The target was the lysine biosynthesis protein LysW from a Planctomycetota bacterium.

Target sequence: MEMIRDGGKTIVCPECYAHLHLPEPVKEGQEIECQQCRVLVVIQRINGKLTPVARKPKDADEDKTW

Starting nanobody, numbered sequentially along the chain: QVQLVESGGGLVQAGGSLRLSCAASGFISSNSNMYWYRQAPGKEREWVAAIILEIDLTRYADSVKGRFTISRDNAKNTVYLQMNSLKPEDTAVYYCNVENELSYDYVESYWGQGTQVTVSA

The two are predicted to dock like this:
Amino acid sequence: MEMIRDGGKTIVCPECYAHLHLPEPVKEGQEIECQQCRVLVVIQRINGKLTPVARKPKDADEDKTW
Amino acid sequence: QVQLVESGGGLVQAGGSLRLSCAASGFISSNSNMYWYRQAPGKEREWVAAIILEIDLTRYADSVKGRFTISRDNAKNTVYLQMNSLKPEDTAVYYCNVENELSYDYVESYWGQGTQVTVSA
């Protein structure tokens, strides 16, 4: 499945797989909030290819409250 | 075009179970995604679950993981949401949504009318 489409203007959310439409092609390091699932999507270069990666909202202390 | 009809909502006690159905009419491509959302009074609509047909993958919001299961029946063109261990905070109108990928860069989005789920303490 191709996760970046339309010359970089369409991103498939890696969490919920919604299509995210952008006014400009995405760039490495860009952060995009998925409008459907609210996950933070970070554009990373993996093996030379721009790749959307999901990063949950900052709840790093959630698992520490055992 | 595509029409979606949800059913299976109702009143249930906490700890109970319900199964929601979303019957789709019309063409659903093999690259389409099907979703459940919910909206409680005074809150924004939130995503609950997804089934990604192209890769046969299911995804869930953290708040429902382990309790809810999305599935489908290809023969009936129907998507289900099995909701177990229901809590009062699951009370909402539940909506079915289809993102029907007609071509690589063209996706149509369809929504059902919603079905009410009420979970009493």

All structures and binding outcomes here are computer predictions, not measurements.

## Trial 1: positions 50, 52, 54 and 99

The nanobody received four mutations: Ala50 to Ile, Ile52 to Trp and Glu54 to Ile in CDR2, and Glu99 to Thr in CDR3. On the target, Ala50 had grazed Cys16, Ile52 had rested against Tyr17, Glu54 had leaned on Met1, and Glu99 had skimmed Tyr17, Ala18 and His19.

Predicted binding was reduced, and the starting design remained the parent. The variant had no reliable pose. Larger side chains at 50 and 52 may have crowded the target's Cys16 and Tyr17, but no single mutation could be blamed.

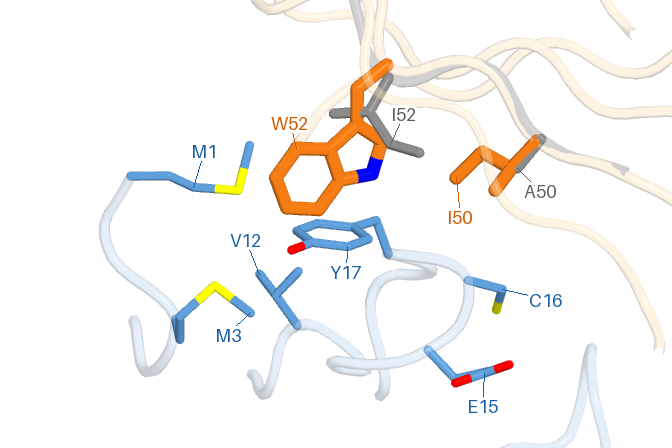
Ile52 to Trp and Ala50 to Ile laid onto the parent's pose near target Glu15, Cys16 and Tyr17, with old side chains gray, new ones orange and target residues blue. The close-ups each come from a single predicted structure, whose polar contacts are dashed; the text goes by what most predictions agree on, which may be fewer bonds.

## Trial 2: positions 34, 99, 105 and 107

Met34 to Arg in CDR1 was combined with Glu99 to Gln, Asp105 to Ser and Val107 to Asn in CDR3. Met34 had no stable contact with the target, and Glu99 only skimmed Tyr17 through His19. Asp105 sat near the target's similarly charged Asp6, while Val107 lay against its His19.

Predicted affinity increased, and this variant became the parent. Arg34 also lacked a stable contact. Gln99 brushed the target's Gln36, Ser105 its Asp6, Thr10 and His21, and Asn107 its His19 and His21. Elsewhere, nanobody Glu101 gained a hydrogen bond to target His19, and Tyr37 gained one to the backbone of target Gln36. Less favorably, nanobody Glu54 left Met1, and Asp62 came near the target's acidic Glu15. Relief of repulsion from Asp6 may have helped, although the mutations were not separated.

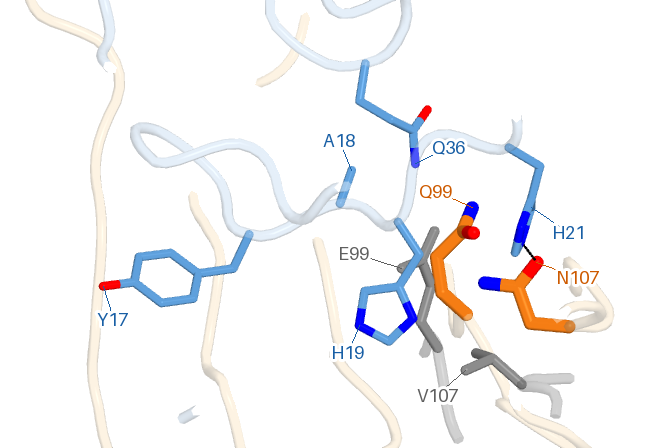
Glu99 to Gln and Val107 to Asn, with target Tyr17, Ala18, His19, His21 and Gln36.

## Trial 3: position 57

Leu57 to Pro changed a CDR2 residue that had packed against the target's Tyr17.

Predicted affinity fell sharply, and the parent was kept. No dependable pose emerged. Proline is shorter than leucine, lacks a backbone NH and restricts the chain, so it probably both uncovered Tyr17 and distorted this part of CDR2.

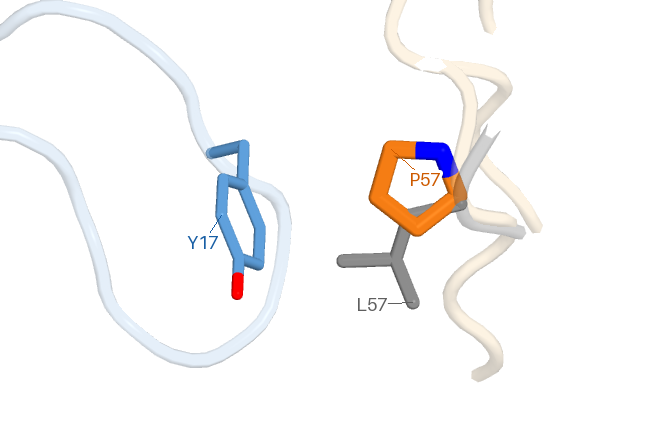
Leu57 to Pro beside target Tyr17.

## Trial 4: position 99

In CDR3, Gln99 to Tyr replaced a side chain that made only light contact with the target's Gln36.

Predicted binding was reduced, so Gln99 stayed. The complex could not be modelled with confidence. A rigid aromatic ring may have fitted poorly where the slimmer, flexible glutamine had sat.

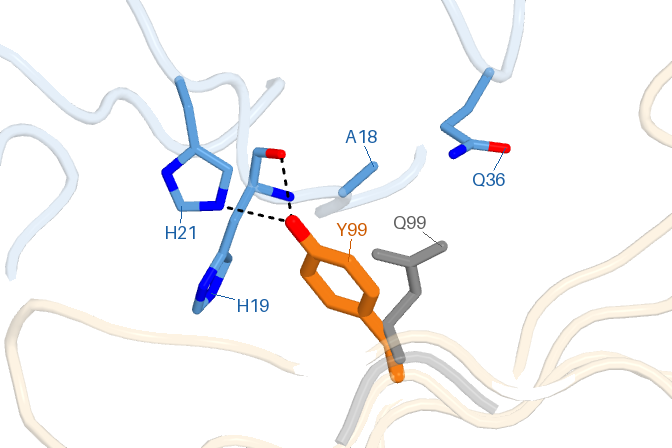
Gln99 to Tyr among target Ala18, His19, His21 and Gln36.

## Trial 5: positions 35, 99, 105 and 107

This trial combined Tyr35 to Glu in CDR1 with Gln99 to Phe, Ser105 to Thr and Asn107 to Phe in CDR3. Tyr35 had packed against the target's Cys16 and Ala18 and hydrogen-bonded to their backbone. The others had only glancing contacts with the target: Gln99 with Gln36, Ser105 with Asp6, Thr10 and His21, and Asn107 with His19 and His21.

Predicted affinity was much lower, and none of the mutations was kept. The pose was uncertain. Burying a charge at 35 could have been costly, as could another ring at 99, but their effects could not be told apart.

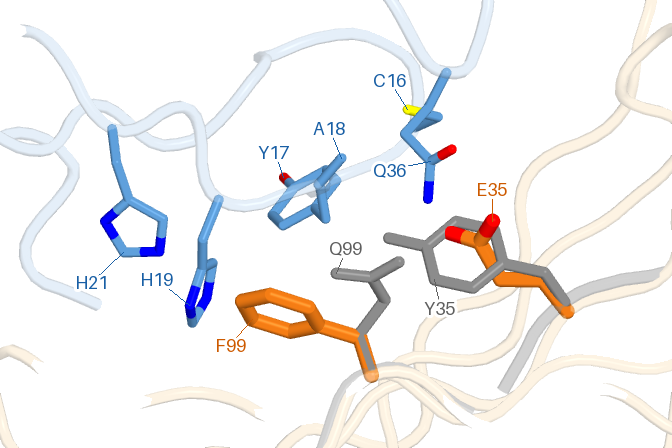
Tyr35 to Glu and Gln99 to Phe laid onto the parent's pose, with target Cys16 through His19, His21 and Gln36.

## Trial 6: position 59

Arg59 to Lys preserved a positive charge in CDR2. The arginine had formed a salt bridge with the target's Glu15, hydrogen-bonded to that residue's backbone and lain against Tyr17.

The swap reduced predicted binding and was dropped. With no trustworthy pose, the lysine's contacts were unknown. Charge alone seemed insufficient: arginine's flat guanidinium group can donate hydrogen bonds in several directions while resting on a ring, which lysine does less well.

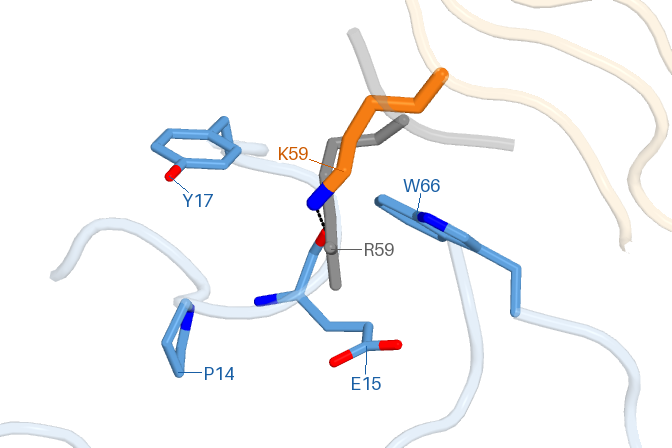
Arg59 to Lys, with target Pro14, Glu15, Tyr17 and Trp66.

## Trial 7: position 31

Asn31 to Ile made a CDR1 residue hydrophobic. The asparagine had just reached the target's His19.

Predicted binding was improved, and Ile31 was carried forward. The isoleucine made similarly faint contact with His19, so the contacts did not explain the gain.

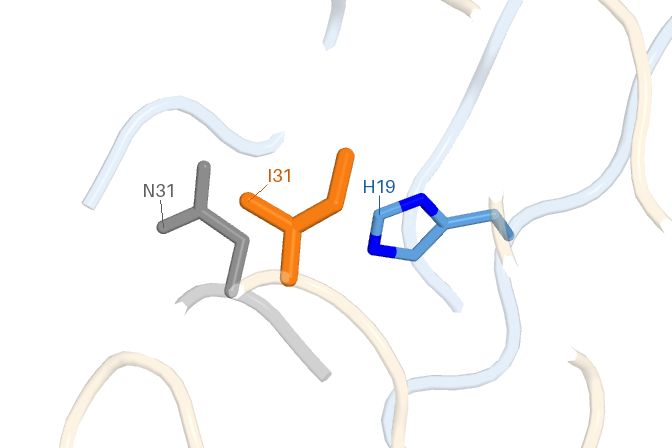
Asn31 to Ile near target His19.

## Trial 8: position 104

The mutation was Tyr104 to Glu in CDR3. The tyrosine had rested on the target's Asp6, and its backbone had hydrogen-bonded to target Thr10 and His21.

Predicted affinity was higher, making this variant the parent. Glu104 still packed against Asp6 and kept the backbone bond to Thr10, though not the one to His21. It also hydrogen-bonded to the backbone of Asp6, while nanobody Arg59 lost a bond to the backbone of target Pro14. The new bond may have anchored CDR3 well enough to outweigh placing two acidic side chains close together.

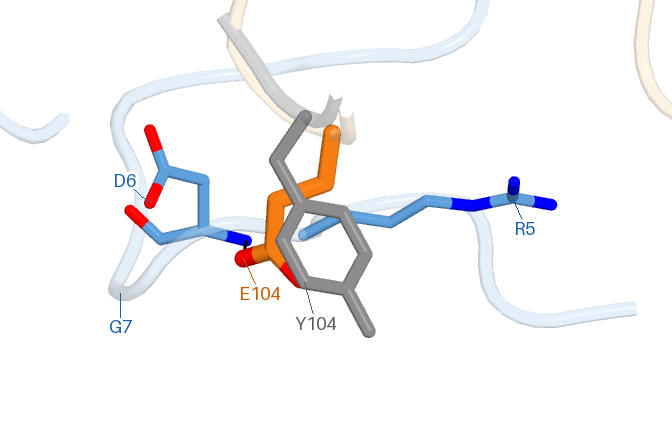
Tyr104 to Glu beside target Arg5, Asp6 and Gly7.

## Trial 9: positions 31, 104, 105 and 107

Ile31 to Asn, Glu104 to Tyr, Ser105 to Asp and Asn107 to Val restored four starting residues. In the parent, Ile31 grazed the target's Arg5 and His19, and Glu104 was bonded to its Asp6 and Thr10. Ser105 lightly touched target Asp6, Thr10 and His21, while Asn107 packed against and hydrogen-bonded to His21.

Predicted binding was greatly reduced, and the parent stood. Asn31 had no lasting contact, Tyr104 merely brushed target Glu2, Arg5 and Asp6, Asp105 again sat near Asp6, and Val107 lay on His19. Nanobody Glu54 lost a salt bridge to target Arg5, and Glu101 lost its bond to His21, although Arg59 regained contacts with target Pro14 and Glu15. The restored residues together appeared to loosen the polar network around CDR3.

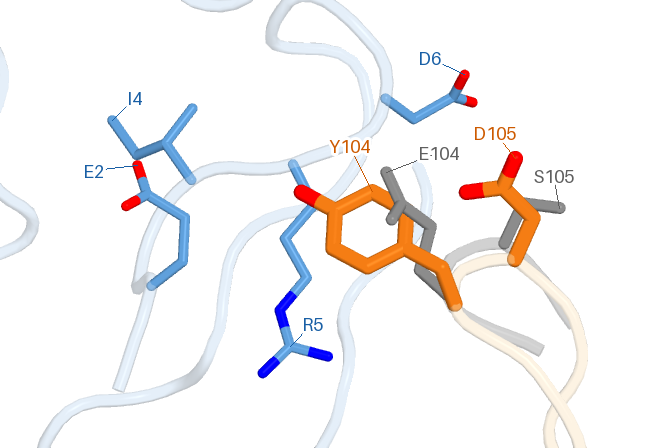
Glu104 to Tyr and Ser105 to Asp, with the parent laid onto the variant's pose near target Glu2, Ile4, Arg5 and Asp6.

## Trial 10: position 50

Ala50 to Tyr enlarged a CDR2 residue that had been in marginal contact with the target's Cys16.

A large decrease in predicted affinity followed, and Ala50 was retained. No convincing pose was found. As isoleucine here had also been part of a weaker variant, the alanine's sparse contact probably reflected a tight space with little room to fill.

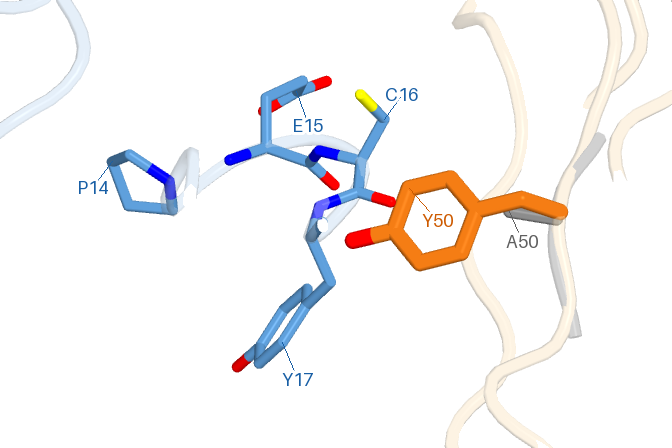
Ala50 to Tyr laid onto the parent's pose, with target Pro14, Glu15, Cys16 and Tyr17.

## Trial 11: position 101

Glu101 to Gln removed a charge from CDR3 with little change in shape. The glutamate had packed against the target's His19 and hydrogen-bonded to its His21.

Predicted affinity decreased, so the parent kept Glu101. Gln101 still lay against His19 and bonded to both histidines, leaving no obvious lost contact to explain the result. A carboxylate may simply be a stronger partner for histidine than a neutral amide.

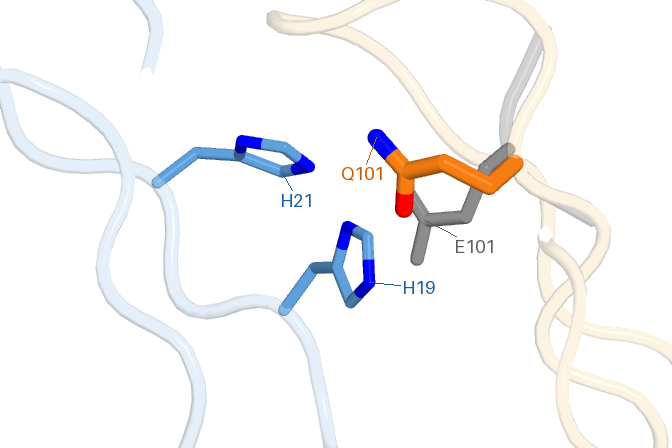
Glu101 to Gln with target His19 and His21.

## Trial 12: positions 54, 101, 106 and 107

Glu54 to Tyr in CDR2 accompanied Glu101 to Tyr, Tyr106 to Arg and Asn107 to His in CDR3. Glu54 had formed a salt bridge with the target's Arg5, and Glu101 had engaged its His19 and His21. Tyr106 had grazed His21, while Asn107 had packed against it and made a hydrogen bond.

Predicted affinity was far lower, and the set was discarded. The variant could not be placed reliably on the target. Losing the acidic partners of Arg5 and the histidines was a plausible cause, though individual effects were unresolved.

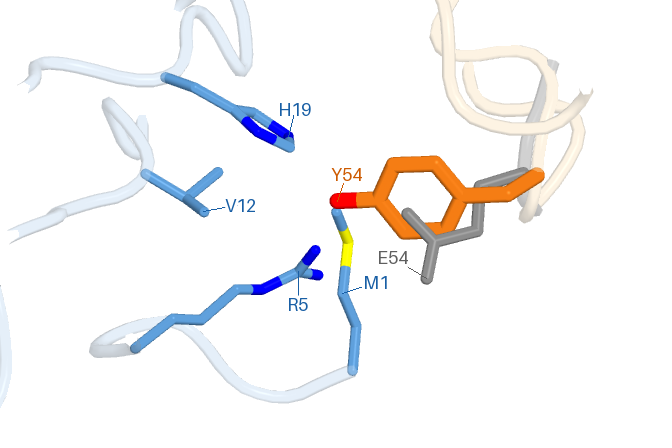
Glu54 to Tyr laid onto the parent's pose, with target Met1, Arg5, Val12 and His19.

## Trial 13: position 35

Tyr35 to Phe removed a hydroxyl from CDR1. The tyrosine had hydrogen-bonded to the backbone of target Cys16 and Ala18 and packed against Cys16.

This strongly reduced predicted binding, and Tyr35 stayed in the parent. The resulting pose was unreliable. Phenylalanine may have held a bulky ring against the target's polar backbone groups, shielding them from water without offering a hydrogen bond.

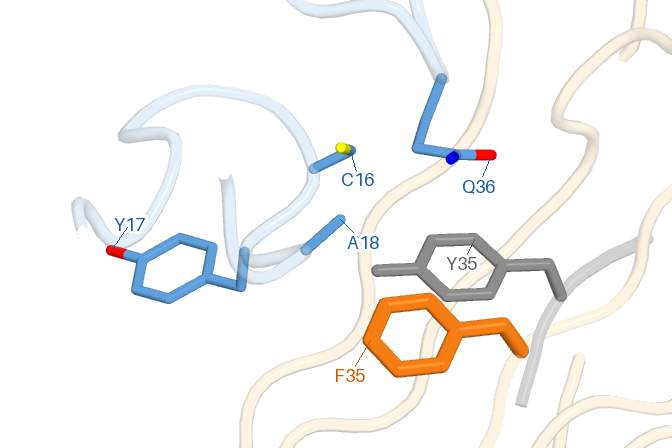
Tyr35 to Phe, with target Cys16, Tyr17, Ala18 and Gln36.

## Trial 14: positions 33, 97, 99 and 104

The mutations were Asn33 to Trp in CDR1, and Asn97 to Leu, Gln99 to Ser and Glu104 to Thr in CDR3. Asn33 had hydrogen-bonded to the backbone of target Tyr17. Asn97 and Gln99 had both bonded to the target's Gln36, with Gln99 also packing against it, and Glu104 had held target Asp6 and Thr10.

Predicted affinity dropped steeply, leaving the parent in place. No credible pose was obtained. Several hydrogen bonds were probably disrupted at once, and tryptophan may have been too large at 33, but no mutation was tested alone.

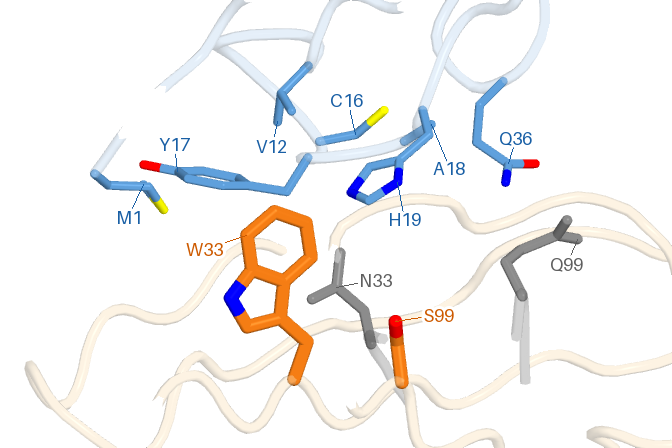
Asn33 to Trp and Gln99 to Ser, with target Met1, Val12, Cys16 through His19 and Gln36.

## Trial 15: position 106

Tyr106 to Asn shortened a CDR3 side chain that had only brushed the target's His21.

Predicted binding was reduced, and the mutation was not adopted. Asn106 brushed His21 too, so the contacts offered no explanation. The ring may have helped support the loop's shape.

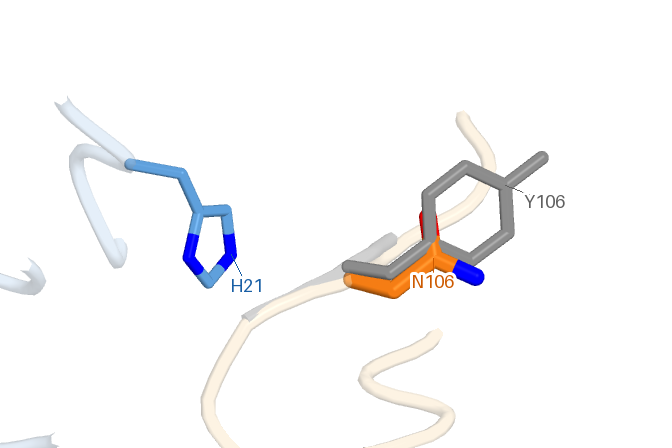
Tyr106 to Asn near target His21.

## Trial 16: position 35

Tyr35 to Leu put an aliphatic side chain in place of the CDR1 tyrosine that packed on target Cys16 and bonded to the backbone of Cys16 and Ala18.

Predicted affinity increased, and the mutation was kept. Leu35 gave up those contacts and packed against the target's Gln36, while nanobody Tyr37 lost its packing and hydrogen bonds with that residue. New packing appeared between nanobody Trp47 and Gln36, Arg59 and target Cys16, and Ser105 and target Asp6. The tyrosine's hydrogen bonds were therefore dispensable. Unlike phenylalanine, the smaller leucine may have drawn back from the polar backbone and let the surfaces settle together differently.

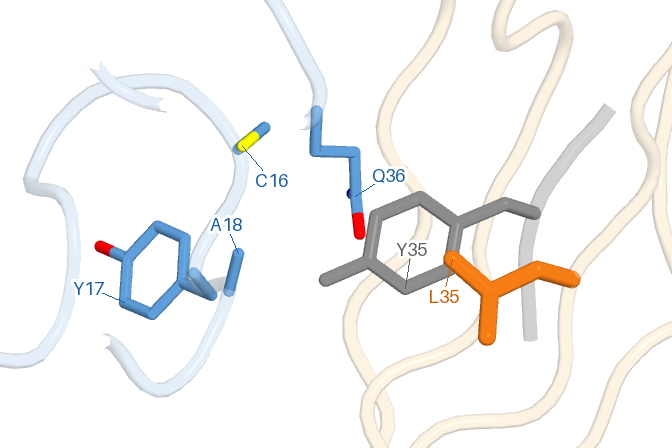
Tyr35 to Leu, with target Cys16, Tyr17, Ala18 and Gln36.

## What the predictions favored

The trial 16 variant was the best overall, with a confidently modelled interface and much higher predicted affinity than the starting design. It carried Asn31 to Ile, Met34 to Arg, Tyr35 to Leu, Glu99 to Gln, Tyr104 to Glu, Asp105 to Ser and Val107 to Asn.

Final sequence: QVQLVESGGGLVQAGGSLRLSCAASGFISSISNRLWYRQAPGKEREWVAAIILEIDLTRYADSVKGRFTISRDNAKNTVYLQMNSLKPEDTAVYYCNVQNELSESYNESYWGQGTQVTVSA

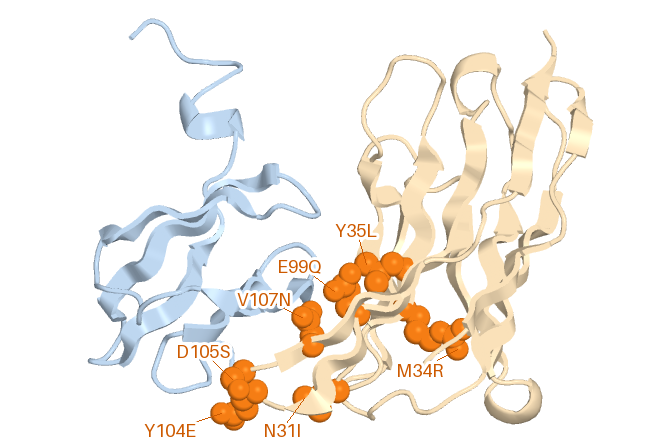
The whole final complex, with the target pale blue, the nanobody pale orange and side chains that differ from the start as orange spheres.

Around the target's Glu15, Cys16 and Tyr17, the predictions favored close packing with a few well-placed polar groups. Nanobody Ile52, Ile55 and Leu57 covered Tyr17, Asn33 bonded to its backbone, and Arg59 paired with Glu15. Position 50 did best as alanine. Leucine was preferred at 35, sharing target Gln36 with the framework's Trp47, which also packed on target Cys16 and Cys37.

Elsewhere, the favored design offered acidic side chains: Glu101 for the target's His19 and His21, Glu104 for the backbone of its Asp6, Glu54 for its Arg5 and Glu44 for its Arg38. The last two pairings were not tested in isolation. Ile31 and Tyr106 were preferred to asparagine despite little contact, whereas Arg34, Gln99, Ser105 and Asn107 had improved predicted binding only as a group.

The predictions argued against bulk at nanobody position 50, proline at 57, an aromatic ring at 99, and probably aspartate at 105 beside the target's Asp6. They also disfavored seemingly conservative swaps at polar contacts: lysine for Arg59, glutamine for Glu101 and phenylalanine for Tyr35.